# A helical minibinder against a DUF1659 protein

The binder covered a patch of the target made of one face of a helix, a neighbouring strand and the adjoining loops, with hydrophobic side chains bordered by charged and polar ones. The target was a DUF1659 domain-containing protein from Sporomusaceae, and the binder was a minibinder of 91 residues. All structures and changes in binding described here were computed, not measured.

Target sequence: MAVVKVPQNSTIAVKLQKGVTTSGSPAYVTRNYTCKPAATDQDMFDVAVALMGLQSYPVADITRVDNANLISE

Starting binder sequence: SEEKEKRVEEIFERQAEKYKGEPELHRLFKEMVREMRKARKKGLRKLAKEIYEKYMAKIIRAALKLYKEEMSDKTIAQVVRDIKKALLGDD

Structure prediction before any mutation:
């Protein structure tokens, strides 16, 4: 009986600075987009930069999140 | 406002120039700006919004292909809405 990793979904999480809070700290919004799990980190970063470059909020952070199941066969 | 709409057109003109070496993206941005500007000058705000949505979906599909990524139609629609909100809704 072997345990195998079954990829599920990958997500690009982009943190955007949309302004400042009433206290003067940066105000952020995070956008999550489901994408192909097989993409390289470089390709995923590049597509995130390209897509978010179409809007005016500065990109504060790009995070890759990979989900997978562990299944006993 | 018309001033915000003109600013958005300028942003997309700069994007067209950025993609001069990528013929499909270059063409799509230029066509989108041309058609949006035409609709705006006629006061047809709803048409301009429809032009944005049509072309931006095509632009995102072309960019995904260029950067070797894939997204569902649902996710692409969300990207289109998020970009619009950032540019026109929440300044």
């Amino acid at each position: 009986m072997a345990v195998v990793k079954v990829p599920q979904n990958s997500t690009i999480a982009v943190k955007l600075q949309k302004g400042v809070t009433t206290s003067g700290s940066p105000a952020y919004v995070t956008r999550n987009y489901t994408c192909k799990p097989a993409a390289t980190d470089q390709d995923m970063f590049d597509v995130a930069v390209a897509l978010m470059g179409l809007q005016s909020y500065p990109v504060a952070d790009i995070t890759r999140v990979d989900n997978a199941n562990l299944i006993s066969e | 406002s018309e001033e915000k709409e003109k600013r958005v057109e300028e942003i997309f003109e700069r994007q067209a120039e950025k993609y001069k070496g990528e013929p499909e993206l270059h063409r799509l941005f230029k066509e989108m700006v041309r058609e949006m500007r035409k609709a705006r000058k006629k006061g047809l705000r709803k048409l301009a919004k429809e032009i944005y949505e049509k072309y931006m979906a095509k632009i995102i599909r072309a960019a995904l292909k260029l950067y070797k990524e894939e997204m569902s139609d649902k996710t692409i629609a969300q990207v289109v809405r998020d970009i619009k909100k950032a540019l026109l809704g929440d300044d």

In the starting model, the binder's helices 1, 2 and 3 met the target's helix, while helix 4 reached from the target's Arg31 and Tyr33 to its Leu54, Gln55 and Tyr57. The loop between binder helices 3 and 4 ran beside the target's Cys35 and Lys36. Each trial made one edit to the parent sequence, meaning the best design up to that point, and was judged against it.

## The binder's loop and C-terminal region

Trial 1 made the edit Lys68→Phe in the binder's loop, where the lysine lay against the target's Asp43 and its backbone hydrogen-bonded to the target's Lys36. The variant was predicted to bind far worse. It could not be placed reliably on the target, so there were no new contacts to interpret. A large, rigid ring may have been hard to accommodate beside this acidic part of the surface.

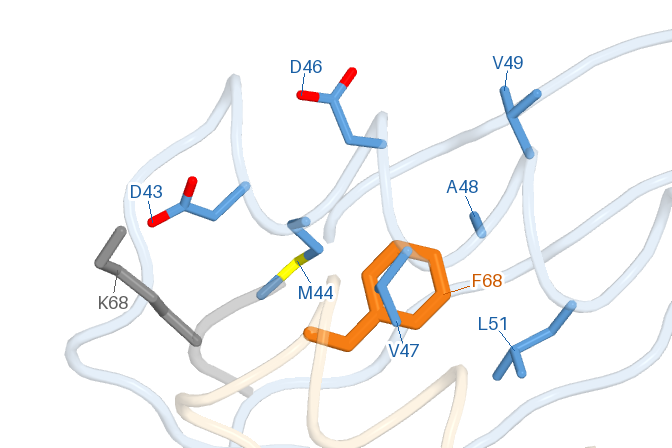
Lys68→Phe laid onto the parent's pose near target Asp43, Asp46 and Val47, with the old side chain gray, the new one orange and target residues blue. Only one of the repeated predictions is pictured each time, with dashes for its possible hydrogen bonds; the text goes by what most predictions agree on, which may be fewer bonds.

Trial 2, Ile83→Lys, changed a helix 4 residue that rested on the target's Leu54 and Gln55. The calculation strongly disfavored it and gave no dependable arrangement of the complex. The likely cost was putting a charged group against a hydrophobic patch, where it would lose water without gaining a partner.

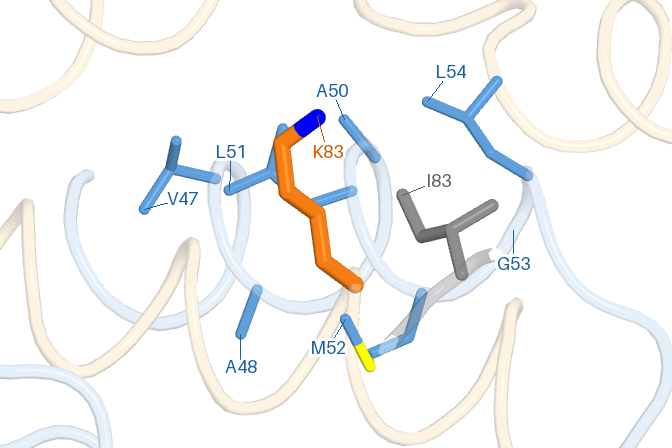
Ile83→Lys superimposed on the parent's pose, with target residues including Leu51, Met52 and Leu54.

In trial 3, Asp90→Glu lengthened an acidic residue near the binder's C terminus that had no lasting contact with the target. Predicted binding was essentially unchanged, and the starting design remained the parent sequence. Glutamate found no steady partner either, as might be expected outside the interface.

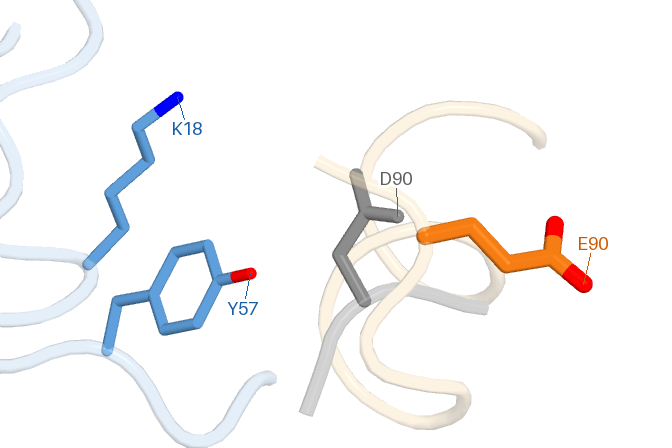
Asp90→Glu, shown with the target's Lys18 and Tyr57.

## Around the target's Leu51 and Leu54

Trial 4 introduced Ala63→Leu in helix 3, where alanine only grazed the target's Val47 and Leu51. This edit was expected to enhance affinity greatly, and it was carried forward. Leucine settled against the target's Ala50 and Leu51, and the binder's Phe12 gained contact with the target's Leu54. The longer side chain probably filled space that a methyl group had left open, burying more hydrophobic surface.

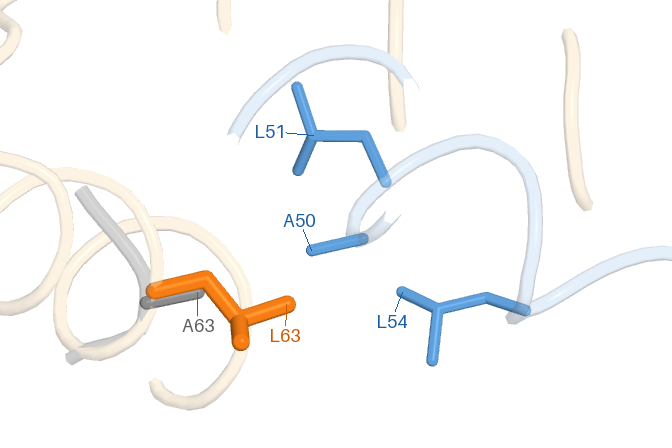
Ala63→Leu beside the target's Ala50, Leu51 and Leu54.

Trial 5 tested Ile83→Val, shortening a side chain that now leaned on the target's Leu54 alone. By the model, the variant was about as likely to bind as the parent sequence, so isoleucine stayed. Valine kept the Leu54 contact, and the binder's Ile59 also reached that residue. Taken with the lysine result, this suggested that hydrophobic character mattered more here than exact size.

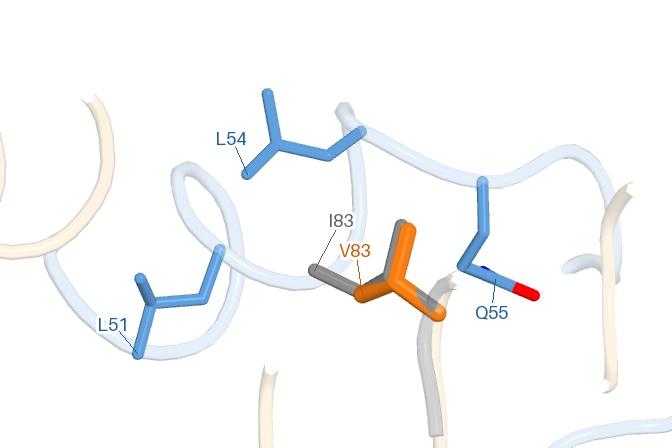
Ile83→Val with the target's Leu51, Leu54 and Gln55.

Trial 6, Ile60→Phe, replaced a helix 3 residue that sat against the target's Leu51. A large reduction in affinity was predicted. The ring touched both Leu51 and Leu54, and binder Ile83 regained target Gln55, but in the binder's loop Glu69 no longer rested on target Lys36, nor Met71 on target Tyr33. The added bulk may have shifted the binder enough to loosen the fit elsewhere.

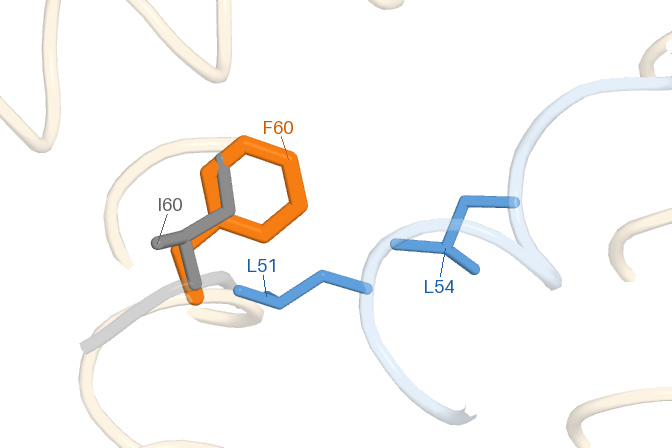
Ile60→Phe next to the target's Leu51 and Leu54.

## The binder's loop and helix 1

Trial 7 made the loop edit Glu69→Leu. The glutamate touched the target's Cys35, Lys36 and Val47 and hydrogen-bonded to the backbone of Lys36. The calculation had no real preference, and the edit was not kept. Leucine retained Cys35 and Val47 but gave up the Lys36 interactions, while binder Met71 lost target Tyr33. A better hydrophobic match may have roughly offset those losses.

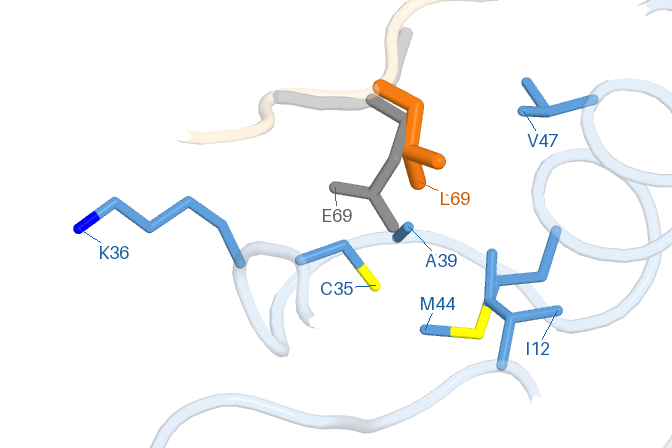
Glu69→Leu among target residues including Cys35, Lys36 and Val47.

In trial 8, Phe12→Met exchanged a helix 1 ring lying on the target's Leu54 for a flexible chain. The variant was predicted to bind about equally well, leaving the parent sequence as it was. Methionine still met Leu54, as did the binder's Ile59, so an aromatic ring seemed unnecessary for covering this leucine.

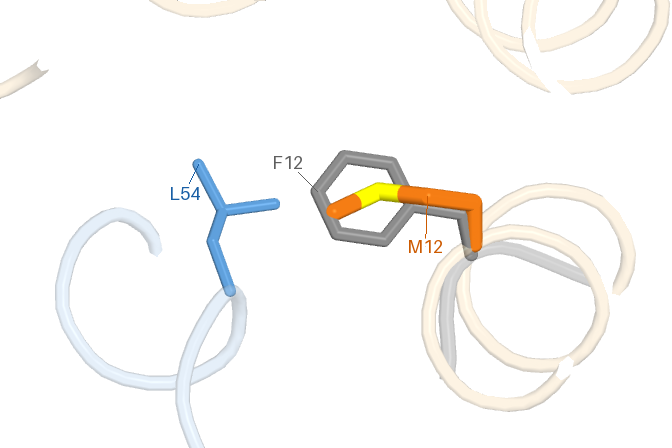
Phe12→Met beside the target's Leu54.

Trial 9 tested Gln15→Tyr, one turn along helix 1. The glutamine hydrogen-bonded to the backbone of the target's Gly53 and lay against Leu54. By the model, this variant was far less likely to bind. The binder took up a different pose, in which tyrosine made no persistent target contact. Perhaps the rigid ring could not place its hydroxyl where the amide had been, though the changed pose made a local explanation uncertain.

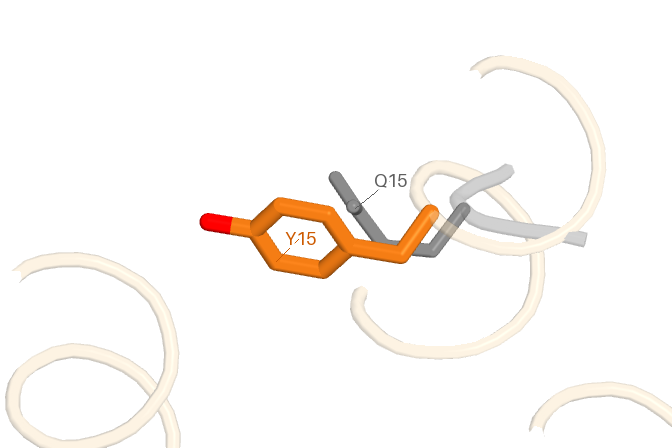
Gln15→Tyr, with the earlier binder laid onto the new pose and no target residue near enough to draw.

Trial 10 returned to the loop with Glu69→Val, again replacing the glutamate that contacted the target's Cys35, Lys36 and Val47. The variant was predicted to bind better and became the parent sequence. Valine nestled against the target's Cys35, Asp43 and Val47, without the hydrogen bond to Lys36. Since leucine had made no difference, hydrophobicity alone was an unlikely explanation; valine's compact shape, branched close to the backbone, probably suited the site.

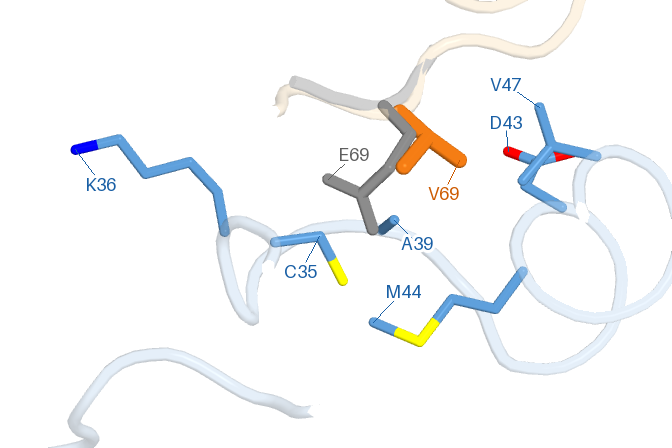
Glu69→Val among target residues including Cys35, Lys36, Asp43 and Val47.

Trial 11, Gln15→Trp, revisited the glutamine that bonded to the target's Gly53 backbone and touched Leu54. The edit was expected to reduce affinity and was dropped. Tryptophan preserved a hydrogen bond to Gly53 and lay on both residues, but the binder's Ile11 lost contact with Leu54. Together with the tyrosine result, this suggested that a large ring fitted poorly here even when it supplied the bond.

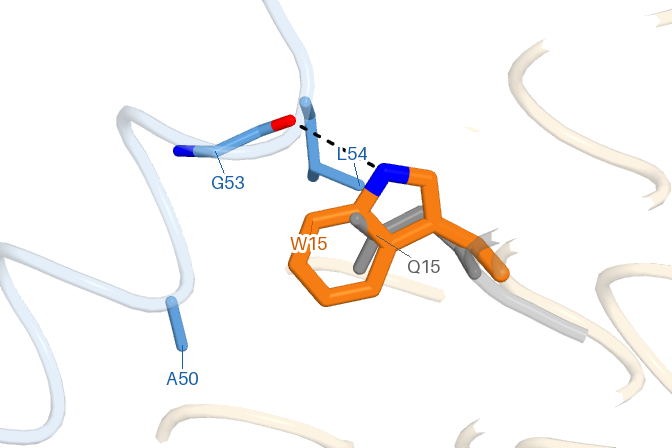
Gln15→Trp with the target's Ala50, Gly53 and Leu54.

## Helix 4 against the target's strand and loop

Trial 12 made the edit Asp82→Asn. The aspartate touched the target's Arg31 and Tyr33, forming a salt bridge with the first and a hydrogen bond with the second. Expected affinity hardly moved, and aspartate was retained. Asparagine lost the salt bridge and the close fit against Tyr33, but still touched Arg31 and kept the hydrogen bond. The charge pair apparently added little, as is common when water competes for both partners.

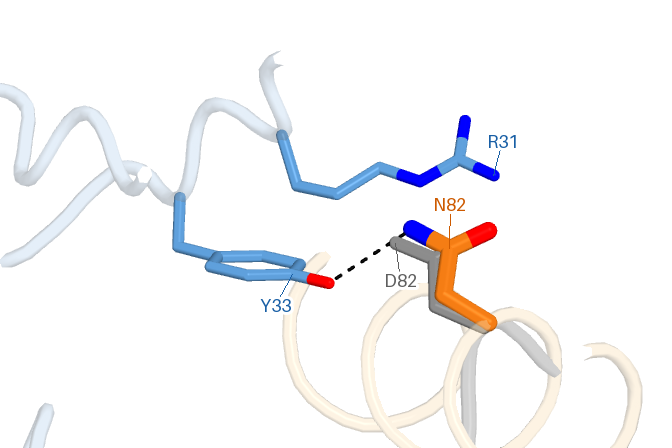
Asp82→Asn facing the target's Arg31 and Tyr33.

In trial 13, Ala86→Leu enlarged a helix 4 residue that met the target's Gln55 and Tyr57. The calculation neither favored nor disfavored it, so alanine remained. Leucine held both contacts and also reached the target's Leu16. The contacts did not explain why that extra reach brought no gain.

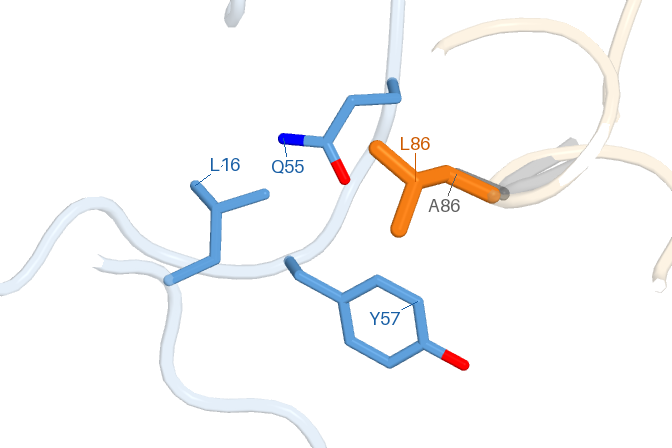
Ala86→Leu with the target's Leu16, Gln55 and Tyr57.

## Along the target's helix

Trial 14 tested Lys68→Leu in the binder's loop, where the lysine by now only brushed the target's Ala39 and Asp43. Predicted binding stayed level, and the edit was set aside. Leucine made the same glancing contacts. This pointed to the ring, more than the lost charge, as phenylalanine's problem in trial 1, although the parent sequence had changed in between.

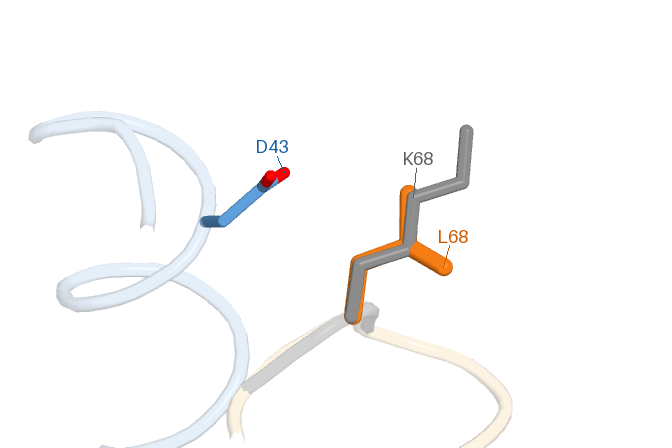
Lys68→Leu near the target's Asp43.

Trial 15, Ile60→Val, trimmed the helix 3 side chain resting on the target's Leu51. The variant was predicted to bind much like the parent sequence and did not replace it. Valine still touched Leu51, and the binder's Val79 now did too. The position seemed to tolerate a slightly smaller side chain far more readily than the bulk of phenylalanine.

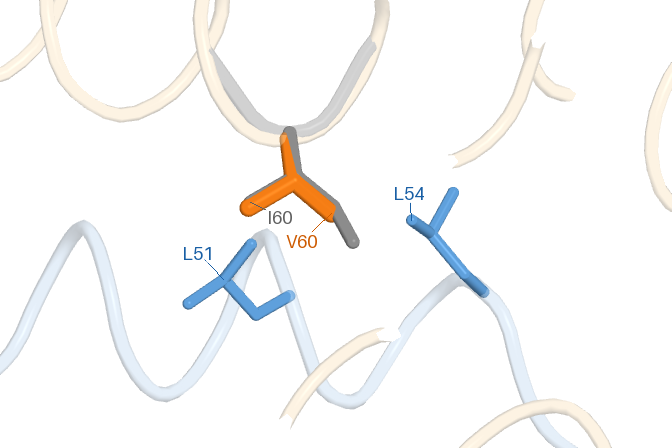
Ile60→Val beside the target's Leu51 and Leu54.

Trial 16 introduced Leu63→Phe, where the leucine at this stage contacted the target's Leu51. By the model, binding was about as likely as before, and leucine stayed. The ring spread over the target's Ala50, Leu51 and Leu54, while binder Ile11 lost Leu54. Leucine had probably filled the available space already, so a larger group merely traded contacts.

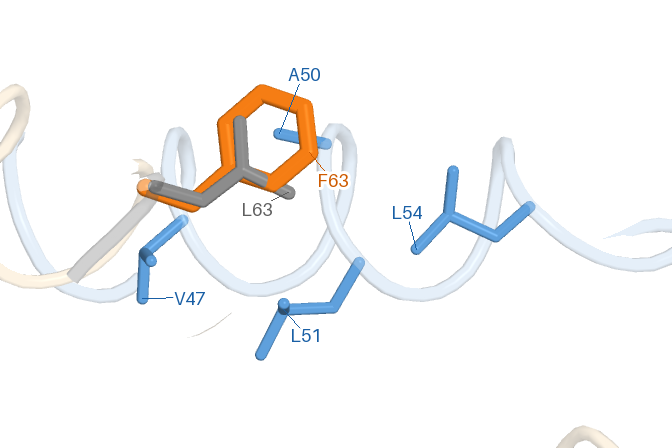
Leu63→Phe with the target's Val47, Ala50, Leu51 and Leu54.

In trial 17, Tyr67→Glu replaced a helix 3 ring lying across the target's Asp46, Val47 and Ala50. The edit was expected to leave affinity about the same and was not adopted. Glutamate touched Asp46 and Val47, bringing its negative charge close to that of Asp46, and binder Val79 gained contact with target Leu51. Water may have screened the repulsion, but the contacts alone did not account for this tolerance.

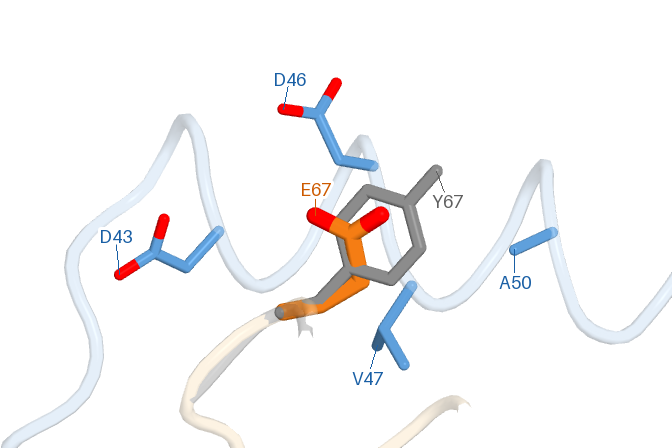
Tyr67→Glu with the target's Asp43, Asp46, Val47 and Ala50.

## The interface as a whole

The best design of the series came from trial 10 and carried Ala63→Leu + Glu69→Val. It was predicted to bind far better than the starting design, and its interface was modelled with confidence.

Final binder sequence: SEEKEKRVEEIFERQAEKYKGEPELHRLFKEMVREMRKARKKGLRKLAKEIYEKYMAKIIRALLKLYKVEMSDKTIAQVVRDIKKALLGDD

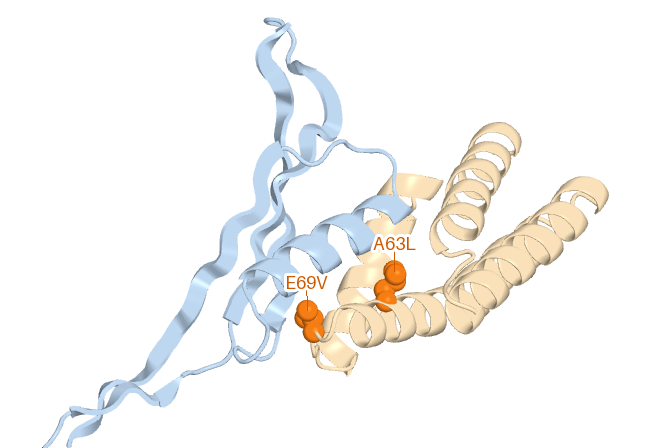
The whole final complex, with the target pale blue, the binder pale orange and the changed side chains, Leu63 and Val69, as orange spheres.

Above all, the predictions favored a well-fitted hydrophobic cover for the target's Leu51 and Leu54. On the binder, that meant leucine or phenylalanine rather than alanine at position 63, and isoleucine or valine at positions 60 and 83. Phenylalanine and methionine served equally at position 12. At position 15, glutamine, hydrogen-bonded to the target's Gly53 backbone, was preferred to both aromatic residues tried.

In the binder's loop, the predictions favored a compact valine at position 69, against the target's Cys35 and Val47. Binder Glu70 paired its backbone with target Lys36, and binder Met71, Thr75 and Val79 covered target Tyr33, though no trial edited those residues. Binder positions 67, 82, 86 and 90 each tolerated the one alternative tried.

The choices to avoid, by the model, were lysine at binder position 83 and bulky aromatic rings at positions 15, 60 and 68. Added contact did not by itself improve predicted binding, which rose where a nonpolar side chain appeared to match the space the target offered.